Engineer: An arginine in a loop near the C-terminus of YhbY, a ribosome assembly RNA-binding protein from Gammaproteobacteria, meets both chains of our starting antibody Fv.

The target is: MELSERQKRYLRALGHRLQPVVRLGAAGASEAVVQELDRALAHHELLKVKVRAADRRQRDALLARLCEATGAALVLRIGHTALLYRPRPEDPRIKLPPP

The starting Fv is: VH: EVQLVESGGGLVQPGGSLRLSCAASGFTLGDHWIHWVRQAPGKGLEWVASIMHSYGVTYYADSVKGRFTISADTSKNTAYLQMNSLRAEDTAVYYCARDAKDVGIGPVIDYWGQGTLVTVSS VL: DIQMTQSPSSLSASVGDRVTITCRASQSIGDDLAWYQQKPGKAPKLLIYSASTLQSGVPSRFSGSRSGTDFTLTISSLQPEDFATYYCQQSYRLSGTFGEGTKVEIK

The two are predicted to dock like this:
């Protein structure tokens, strides 16, 4: 999904002090990991993941695969932490500002 | 030691304006969601407005939208609530509040100020 | 938006009593609920967050639980300093709605 800079800023503000709820290990983007992330996104809409990867390129590739598989947007990426967003289709928990 | 100290309350006529201040110490105000919560005399608590200054984000209750403006000055570590077009129903003690936020996206207020009374008398 | 219905509005109790206060959300909010204590003339104080997690420094006689959209604050053995008004607040959305409060009075 595409988010405006205003919308990303709003989501970053909401996520500023959130703790990671999903940790991704050396196993990468297995089917089980994708399903767990999908369930977490359905519940939280906005969440942080912690990514253990050998380097920045592996981290970014893993995040890209997970976002594609779950339909989530990547809002923020700093170090080993990423902020992911996927709204509920009806009555979203997070009310985004206009673009 | 975390502290929040409100000031600027007082008596004002309907249609008037006041600006409340919330001086913070023991933490960097711009790094937290800061809330204003009010309590009418003998009544319950009502959320009014929120700011996350570092991201330039504000959010308002429908009852005050368009009349109240929340802001912050990081050089003074102080938040403000500018209240315009005041009505009798705005009469309340106004609390400044710091959000923990590390437990979700909705408010969890770990520190409150002492409150400042605003009386709007017709 | 999300309505928080708190009951009872007041209760009378004696020191040593078990006290139970209920808050009902108008929709599912998961465990995203906080409880506050407010004494007369004072600011509120956080007791419990995430439905059941005690805030640091809060006595263990306070506990919280959830069943569906019903949330319960329990004081296992009421102490003199516990006579106060208690509020719930949903922490599911940024618009953090409060319940109307429950006043706990000495019998």
């Amino acid at each position: 999904m595409e988010l405006s800079e205003r919308q990303k800023r709003y989501l970053r503000a909401l996520g500023h002090r959130l703790q990671p709820v999903v940790r991704l290990g050396a196993a990468g983007a297995s089917e089980a990991v994708v399903q767990e992330l999908d369930r977490a996104l359905a519940h939280h809409e906005l969440l942080k993941v912690k990514v253990r990867a050998a380097d920045r390129r592996q981290r970014d590739a893993l995040l890209a695969r997970l976002c594609e598989a779950t339909g989530a947007a990547l809002v923020l990426r700093i170090g080993h932490t990423a902020l992911l967003y996927r709204p509920r289709p009806e009555d979203p928990r997070i009310k985004l500002p206009p673009p | 030691e975390v502290q929040l100290v409100e000031s600027g309350g007082g008596l004002v006529q309907p249609g008037g304006s006041l600006r409340l201040s919330c001086a913070a110490s023991g933490f960097t105000l711009g790094d937290h969601w800061i809330h204003w919560v009010r309590q009418a005399p003998g009544k319950g608590l009502e959320w009014v407005a929120s700011i996350m200054h570092s991201y330039g984000v504000t959010y308002y209750a429908d009852s005050v939208k368009g009349r109240f403006t929340i802001s912050a000055d990081t050089s003074k570590n102080t938040a403000y609530l500018q209240m315009n077009s005041l009505r009798a129903e705005d009469t309340a003690v106004y609390y400044c509040a710091r959000d923990a936020k590390d437990v979700g996206i909705g408010p969890v207020i770990d520190y409150w100020g002492q409150g400042t009374l605003v009386t709007v008398s017709s | 938006d999300i309505q928080m219905t708190q009951s009872p509005s007041s209760l009378s109790a004696s020191v040593g009593d078990r006290v139970t206060i209920t808050c009902r959300a108008s929709q599912s909010i998961g465990d995203d609920l906080a409880w506050y204590q407010q004494k007369p003339g004072k600011a509120p104080k956080l007791l419990i967050y995430s439905a059941s997690t005690l805030q640091s420094g809060v006595p263990s006689r306070f506990s919280g639980s959830r069943s569906g959209t019903d949330f319960t604050l329990t004081i296992s053995s009421l102490q003199p300093e516990d006579f106060a008004t208690y509020y719930c607040q949903q922490s599911y959305r940024l618009s953090g709605t409060f319940g109307e409060g429950t006043k706990v009075e000495i019998k």

Analyst: That is target Arg93, distinct from VL Arg93; numbering runs sequentially along each chain. All structures and binding changes here are computed predictions, not laboratory measurements. Each mutant is built on and compared with the incumbent, the best design so far.

Engineer: VH Tyr55 lies against target Arg9, Arg12, Ala13 and His16, hydrogen-bonding to His16 and, through backbone, to Arg9. Would the Y55F mutant outcompete the starting design?

Analyst: No, plausibly it would lose by a wide margin. The mutation removes only a hydroxyl, so the His16 bond may matter, but there is no reliable pose to check that against.

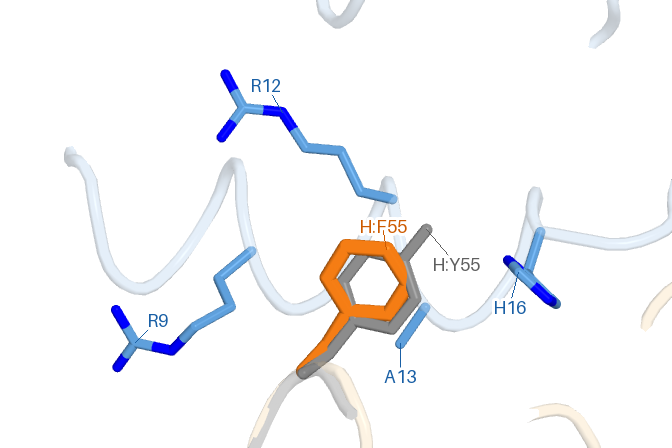
VH Y55F laid onto the earlier pose, with the old side chain gray, the new one orange, and target Arg9, Arg12, Ala13 and His16 blue. Dashes in these pictures mark polar contacts in a single prediction; only those that persist from model to model count as bonds in the text.

Engineer: VH Tyr59 only grazes target Tyr10. Would you expect Y59V to destabilise the complex?

Analyst: No, the complex is likely stabilised, and this becomes the incumbent. Valine has equally little contact with Tyr10, so the contacts leave the gain unexplained.

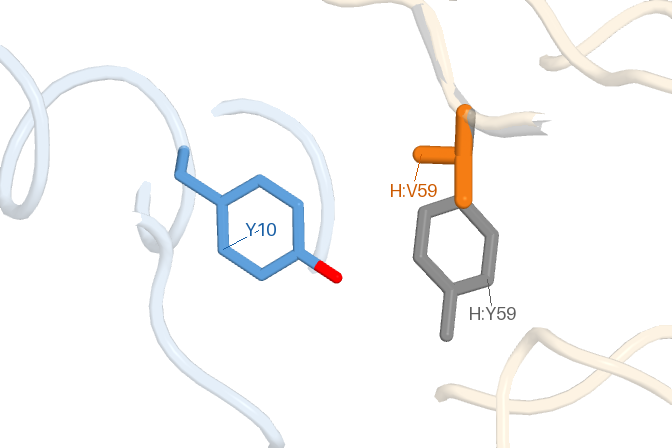
VH Y59V beside target Tyr10.

Engineer: In CDR-H3, VH Asp102 brushes target Arg17, Leu18 and Gln19, and VH Gly104 brushes Leu18. Would dropping the D102H plus G104W mutant mean missing a better binder?

Analyst: No, drop it; predicted binding declines sharply. No trustworthy pose emerges, and this pair alone cannot tell us which mutation is responsible.

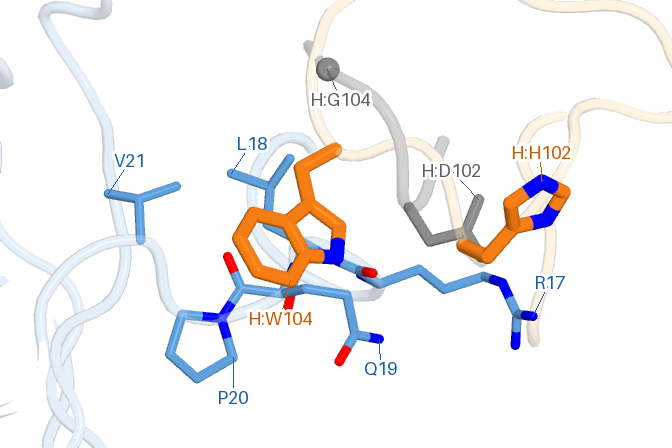
VH D102H and G104W laid onto the earlier pose, near target Arg17, Leu18 and Gln19.

Engineer: VL Arg93 forms a salt bridge with target Asp91, bonds to the backbone of target Pro92 and Arg93, and sits near the like-charged Lys95. Tag VL R93K: better, worse or tie.

Analyst: A predicted tie, so the incumbent stays. Lysine keeps the salt bridge and rests against target Arg93 without the backbone bonds, suggesting that a positive charge is enough here.

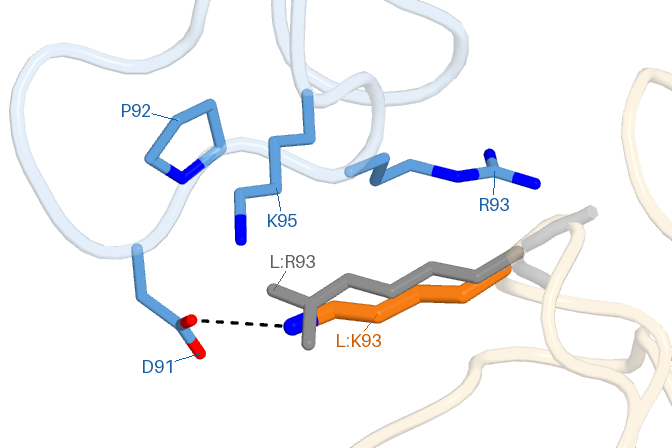
VL R93K with target Asp91, Pro92, Arg93 and Lys95.

Engineer: VH Ile109 has no lasting target contact, while VL Leu94 leans on target Leu14. Is VH I109L with VL L94Q expected to enhance or reduce affinity?

Analyst: It is expected to enhance it, and both mutations carry forward. The glutamine hydrogen-bonds to target Arg17, which also gains a salt bridge with VH Asp99 and contact with VH Trp33. Better engagement of that arginine may explain the gain, though neither mutation can take sole credit.

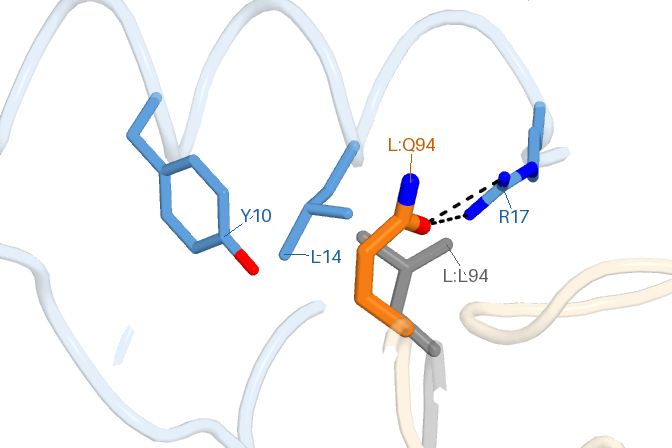
VL L94Q with target Tyr10, Leu14 and Arg17.

Engineer: VH Gly104 now skims target Arg17 and Leu18. What does G104W alone do to affinity?

Analyst: It greatly reduces predicted affinity. The Fv adopts a different pose, with tryptophan against target Tyr10 and Leu14 and a backbone-to-backbone bond to Lys95. The bulky ring probably cannot fit the original arrangement.

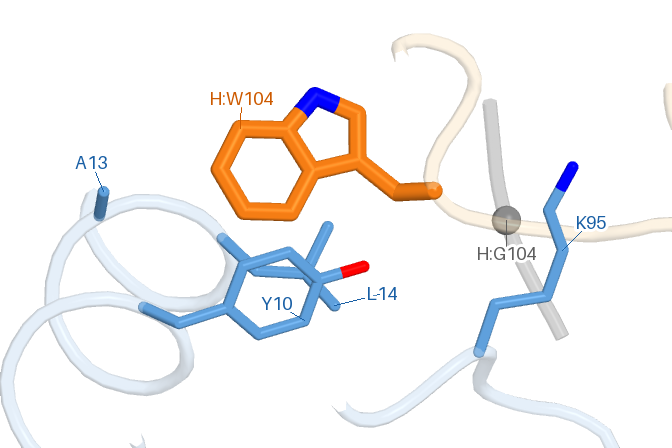
VH G104W with the old binder laid onto the new pose, near target Tyr10, Ala13, Leu14 and Lys95.

Engineer: VL Asp32 makes a salt bridge with target Arg93. Would the D32E mutant outcompete the incumbent?

Analyst: Plausibly not; they look evenly matched, and aspartate stays. Glutamate keeps the bridge and adds some packing against the arginine, whose flexible side chain probably accommodates either length of acid.

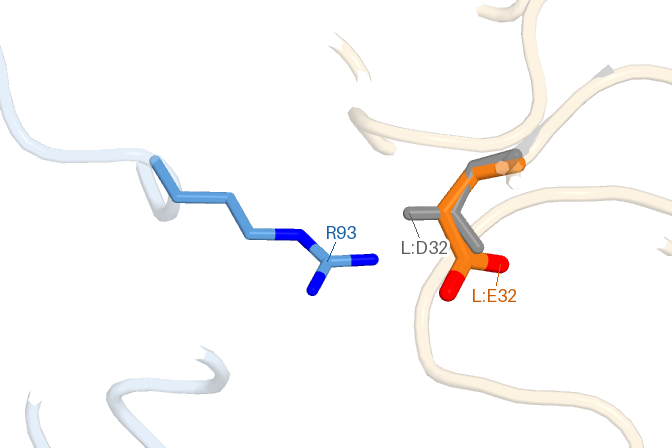
VL D32E beside target Arg93.

Engineer: VH Tyr55 currently rests on target Arg12, Ala13 and His16. VL Tyr92 hydrogen-bonds to target Arg88 and holds target Arg93 through packing and a backbone bond. Would VH Y55F with VL Y92L destabilise the complex?

Analyst: Yes, it is likely destabilised severely. Both replacements keep their packing, but leucine makes neither hydrogen bond, and VH Asp102 loses a backbone bond to target Arg17. Those polar losses may contribute, although Y55F alone already fares badly in the starting design, so the share due to Y92L is unclear.

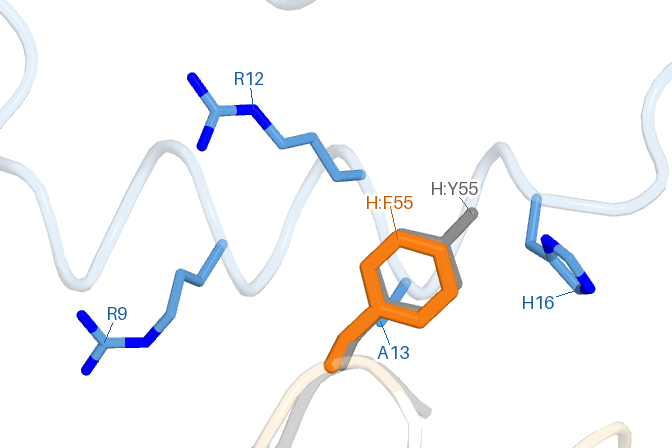
VH Y55F with target Arg9, Arg12, Ala13 and His16.

Engineer: VL Gln94 hydrogen-bonds to target Arg17. If I leave Q94I off the panel, do I miss a better binder?

Analyst: No, it is predicted to bind about the same, so glutamine stays. Isoleucine trades the Arg17 bond for contact with target Leu14. The glutamine's bond therefore seems dispensable, which cautions against crediting it with the earlier gain.

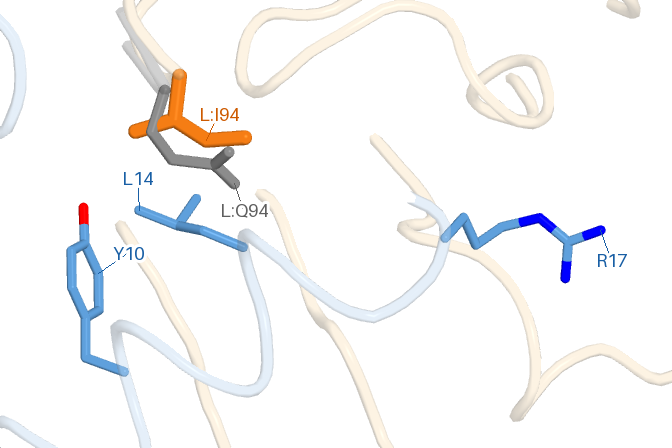
VL Q94I with target Tyr10, Leu14 and Arg17.

Engineer: VH Asp99 pairs with target Arg17, and VL Tyr92 bonds to target Arg88 and Arg93. Is VH D99S with VL Y92I better, worse or a tie?

Analyst: Worse, by prediction. Serine has no steady contact, and isoleucine only lies against target Arg93. Losing the salt bridge, the tyrosine's hydrogen bonds or both could account for it.

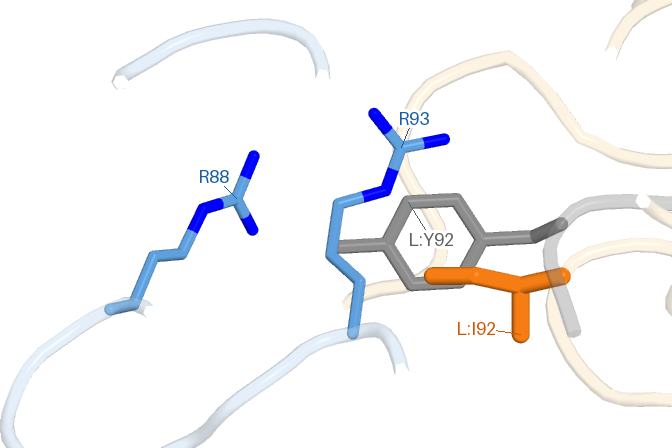
VL Y92I with target Arg88 and Arg93.

Engineer: VH His32 has no stable contact in the incumbent. VH Trp33 covers target Ala13, Leu14 and Arg17 and bonds to the Ala13 backbone. Should H32Y with W33F be affinity-enhancing or affinity-reducing?

Analyst: It is expected to be reducing. The tyrosine finds no partner, while phenylalanine covers the same residues but lacks the indole NH that donates a hydrogen bond. That loss is a plausible cause, though H32Y cannot be excluded.

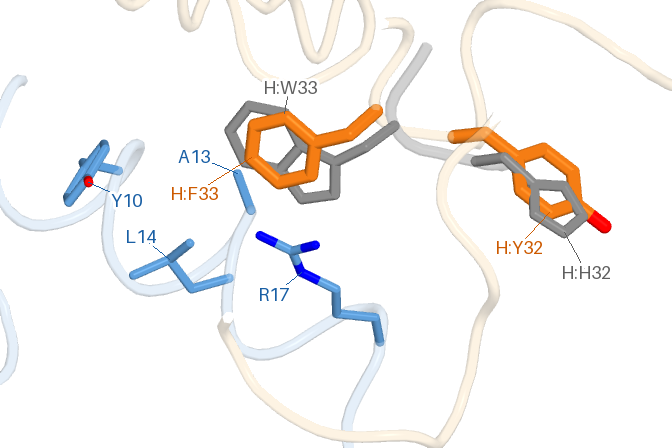
VH H32Y and W33F with target Tyr10, Ala13, Leu14 and Arg17.

Engineer: VH Gly106 makes glancing contact with target Arg17. What does G106D do to affinity?

Analyst: It reduces modelled affinity steeply. The aspartate forms a salt bridge with target Arg93, but VH Trp33 and Asp99 stop packing against Arg17, and VH Asp31 loses a backbone bond to target His16. The loop may need glycine's small size or flexibility here more than another charge pair.

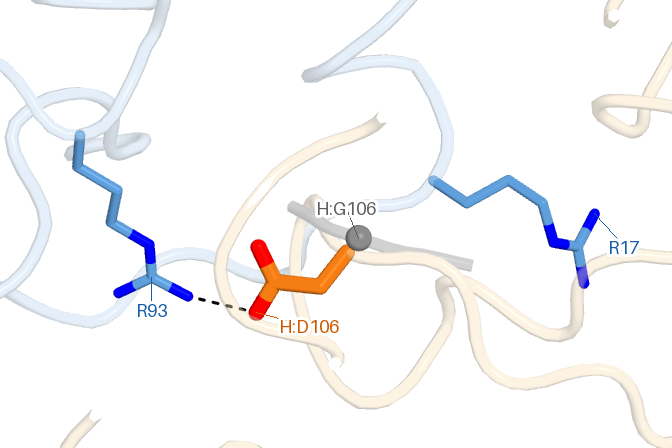
VH G106D with target Arg17 and Arg93.

Engineer: VH His35 just reaches target Arg17. VH Ile105 nestles against target Leu14, Arg93 and Ile94, with a backbone bond to Arg17. Would the H35S plus I105S mutant outcompete the incumbent?

Analyst: No, plausibly it would lose heavily. VH Ser35 has no steady contact. VH Ser105 keeps the backbone bond and adds a hydrogen bond to target Arg93, but gives up the hydrophobic packing. That is probably costly, although the two mutations are not separated.

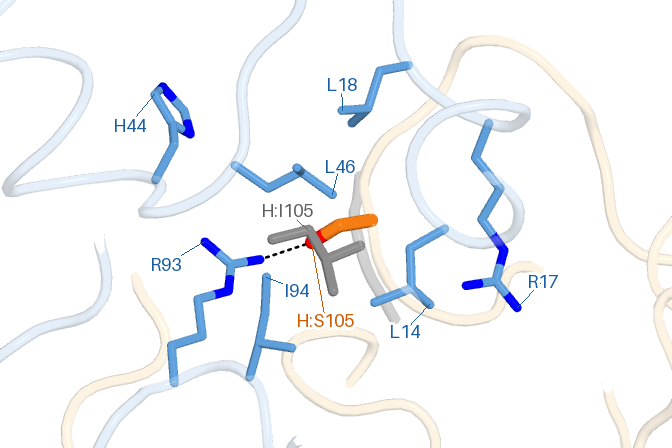
VH I105S with target Leu14, Arg17, Leu46, Arg93 and Ile94.

Engineer: VH Gly104 still lightly touches target Arg17 and Leu18. Would you expect G104D to destabilise the complex?

Analyst: No, it is likely stabilised, and this mutant becomes the incumbent. Aspartate lies against target His44, hydrogen-bonds to it and forms a salt bridge with target Arg93. VH Ala100 and Asp102 gain backbone bonds to target Arg17 and Gln19 respectively, though some packing around Arg17 goes. A short acid seems to suit this histidine and arginine patch without demanding the room that tryptophan does.

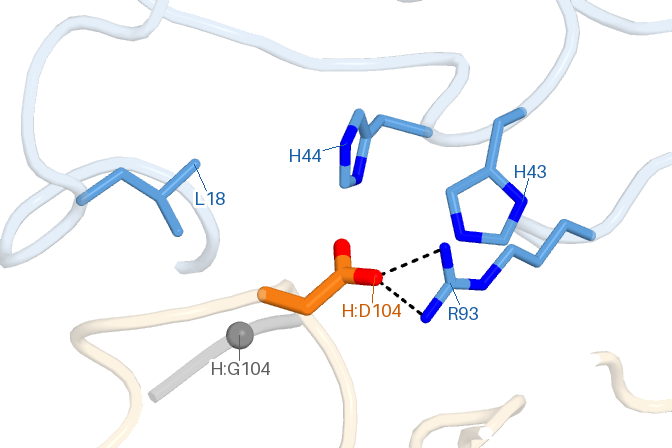
VH G104D with target Leu18, His43, His44 and Arg93.

Engineer: VH Asp102 now bonds backbone to backbone with target Gln19, and VH Asp104 holds target His44 and Arg93. Would skipping D102H with D104W cost me a better binder?

Analyst: No, skip it; computed binding falls a long way. The pose changes, histidine has no lasting contact, and tryptophan meets target Leu14 and the Lys95 backbone. This resembles G104W alone, suggesting that bulk again displaces the Fv, now with the acid's contacts lost too.

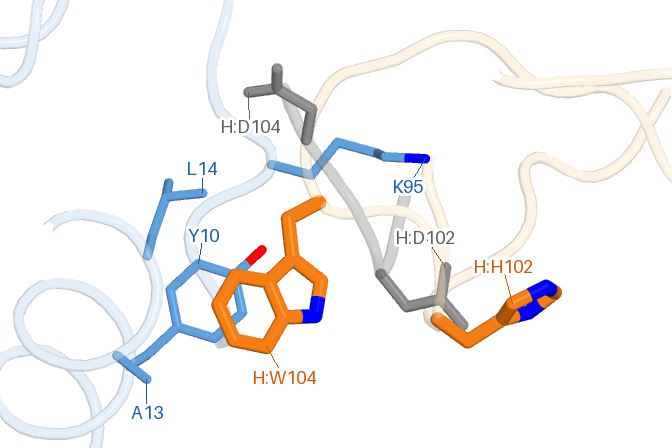
VH D102H and D104W with the old binder laid onto the new pose, near target Tyr10, Ala13, Leu14 and Lys95.

Engineer: Take VH D102H by itself, at the residue bonded to the backbone of target Gln19. Better, worse or tie?

Analyst: Predicted worse. Histidine loses that bond and only brushes target Arg17 and Leu18. Since the bond involves no side chain, aspartate may help indirectly, by shaping the loop or complementing the nearby positive charge.

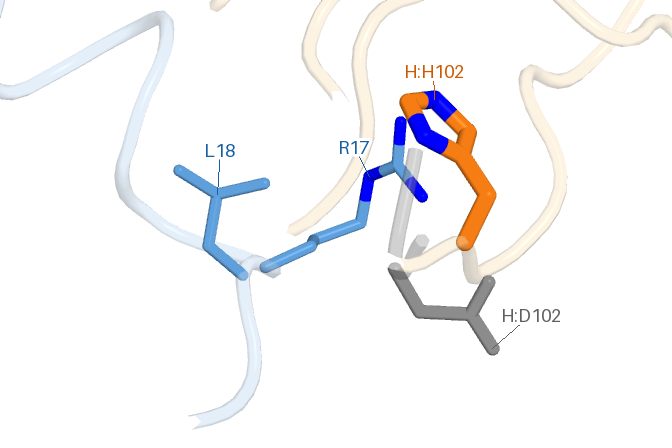
VH D102H with target Arg17 and Leu18.

Engineer: Which design comes out best overall?

Analyst: The one carrying VH Y59V, G104D and I109L with VL L94Q. It is predicted to bind far better than the start, with a confidently modelled interface.

Its sequence is: VH: EVQLVESGGGLVQPGGSLRLSCAASGFTLGDHWIHWVRQAPGKGLEWVASIMHSYGVTVYADSVKGRFTISADTSKNTAYLQMNSLRAEDTAVYYCARDAKDVDIGPVLDYWGQGTLVTVSS VL: DIQMTQSPSSLSASVGDRVTITCRASQSIGDDLAWYQQKPGKAPKLLIYSASTLQSGVPSRFSGSRSGTDFTLTISSLQPEDFATYYCQQSYRQSGTFGEGTKVEIK

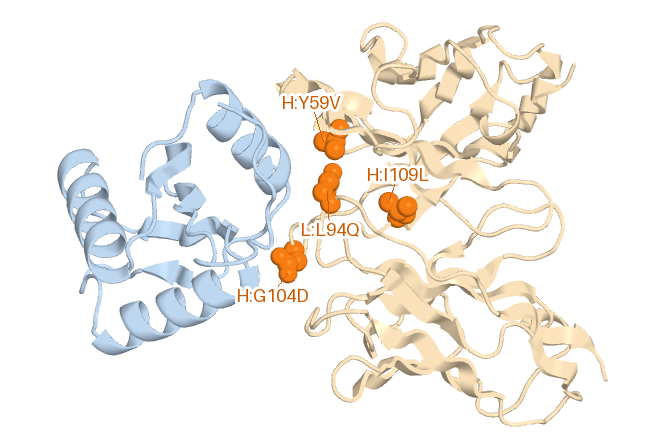
The whole final complex, with the target pale blue, the binder pale orange and side chains that differ from the start as orange spheres.

Engineer: What does this target want from a binder?

Analyst: The predictions favor surrounding target Arg93 with a short acid at VH 104 that also reaches target His44, either acid at VL 32, and a hydrophobic side chain at VH 105. They favor tyrosine at VL 92, bonded to target Arg88, and arginine or lysine at VL 93 opposite target Asp91.

Along the target helix around Ala13 and His16, they favor aromatics that can donate hydrogen bonds, VH Tyr55 and Trp33, with VH Met52 and Val57 adding packing. Near target Arg17 and Gln19, they favor keeping VH Asp99 and Asp102, although the Asp99 bridge is absent from the final interface. The cases for VH 33, 99 and 105 and VL 92 rest on paired mutations. VL 94 accepts glutamine or isoleucine, and valine is preferred over tyrosine at VH 59 for no evident reason.

They disfavor tryptophan at VH 104, histidine at VH 102 and removing the hydroxyl of VH Tyr55. Charge also needs careful placement: aspartate reaches target Arg93 from either VH 104 or VH 106, yet the predictions favor it only at 104, with glycine kept at 106.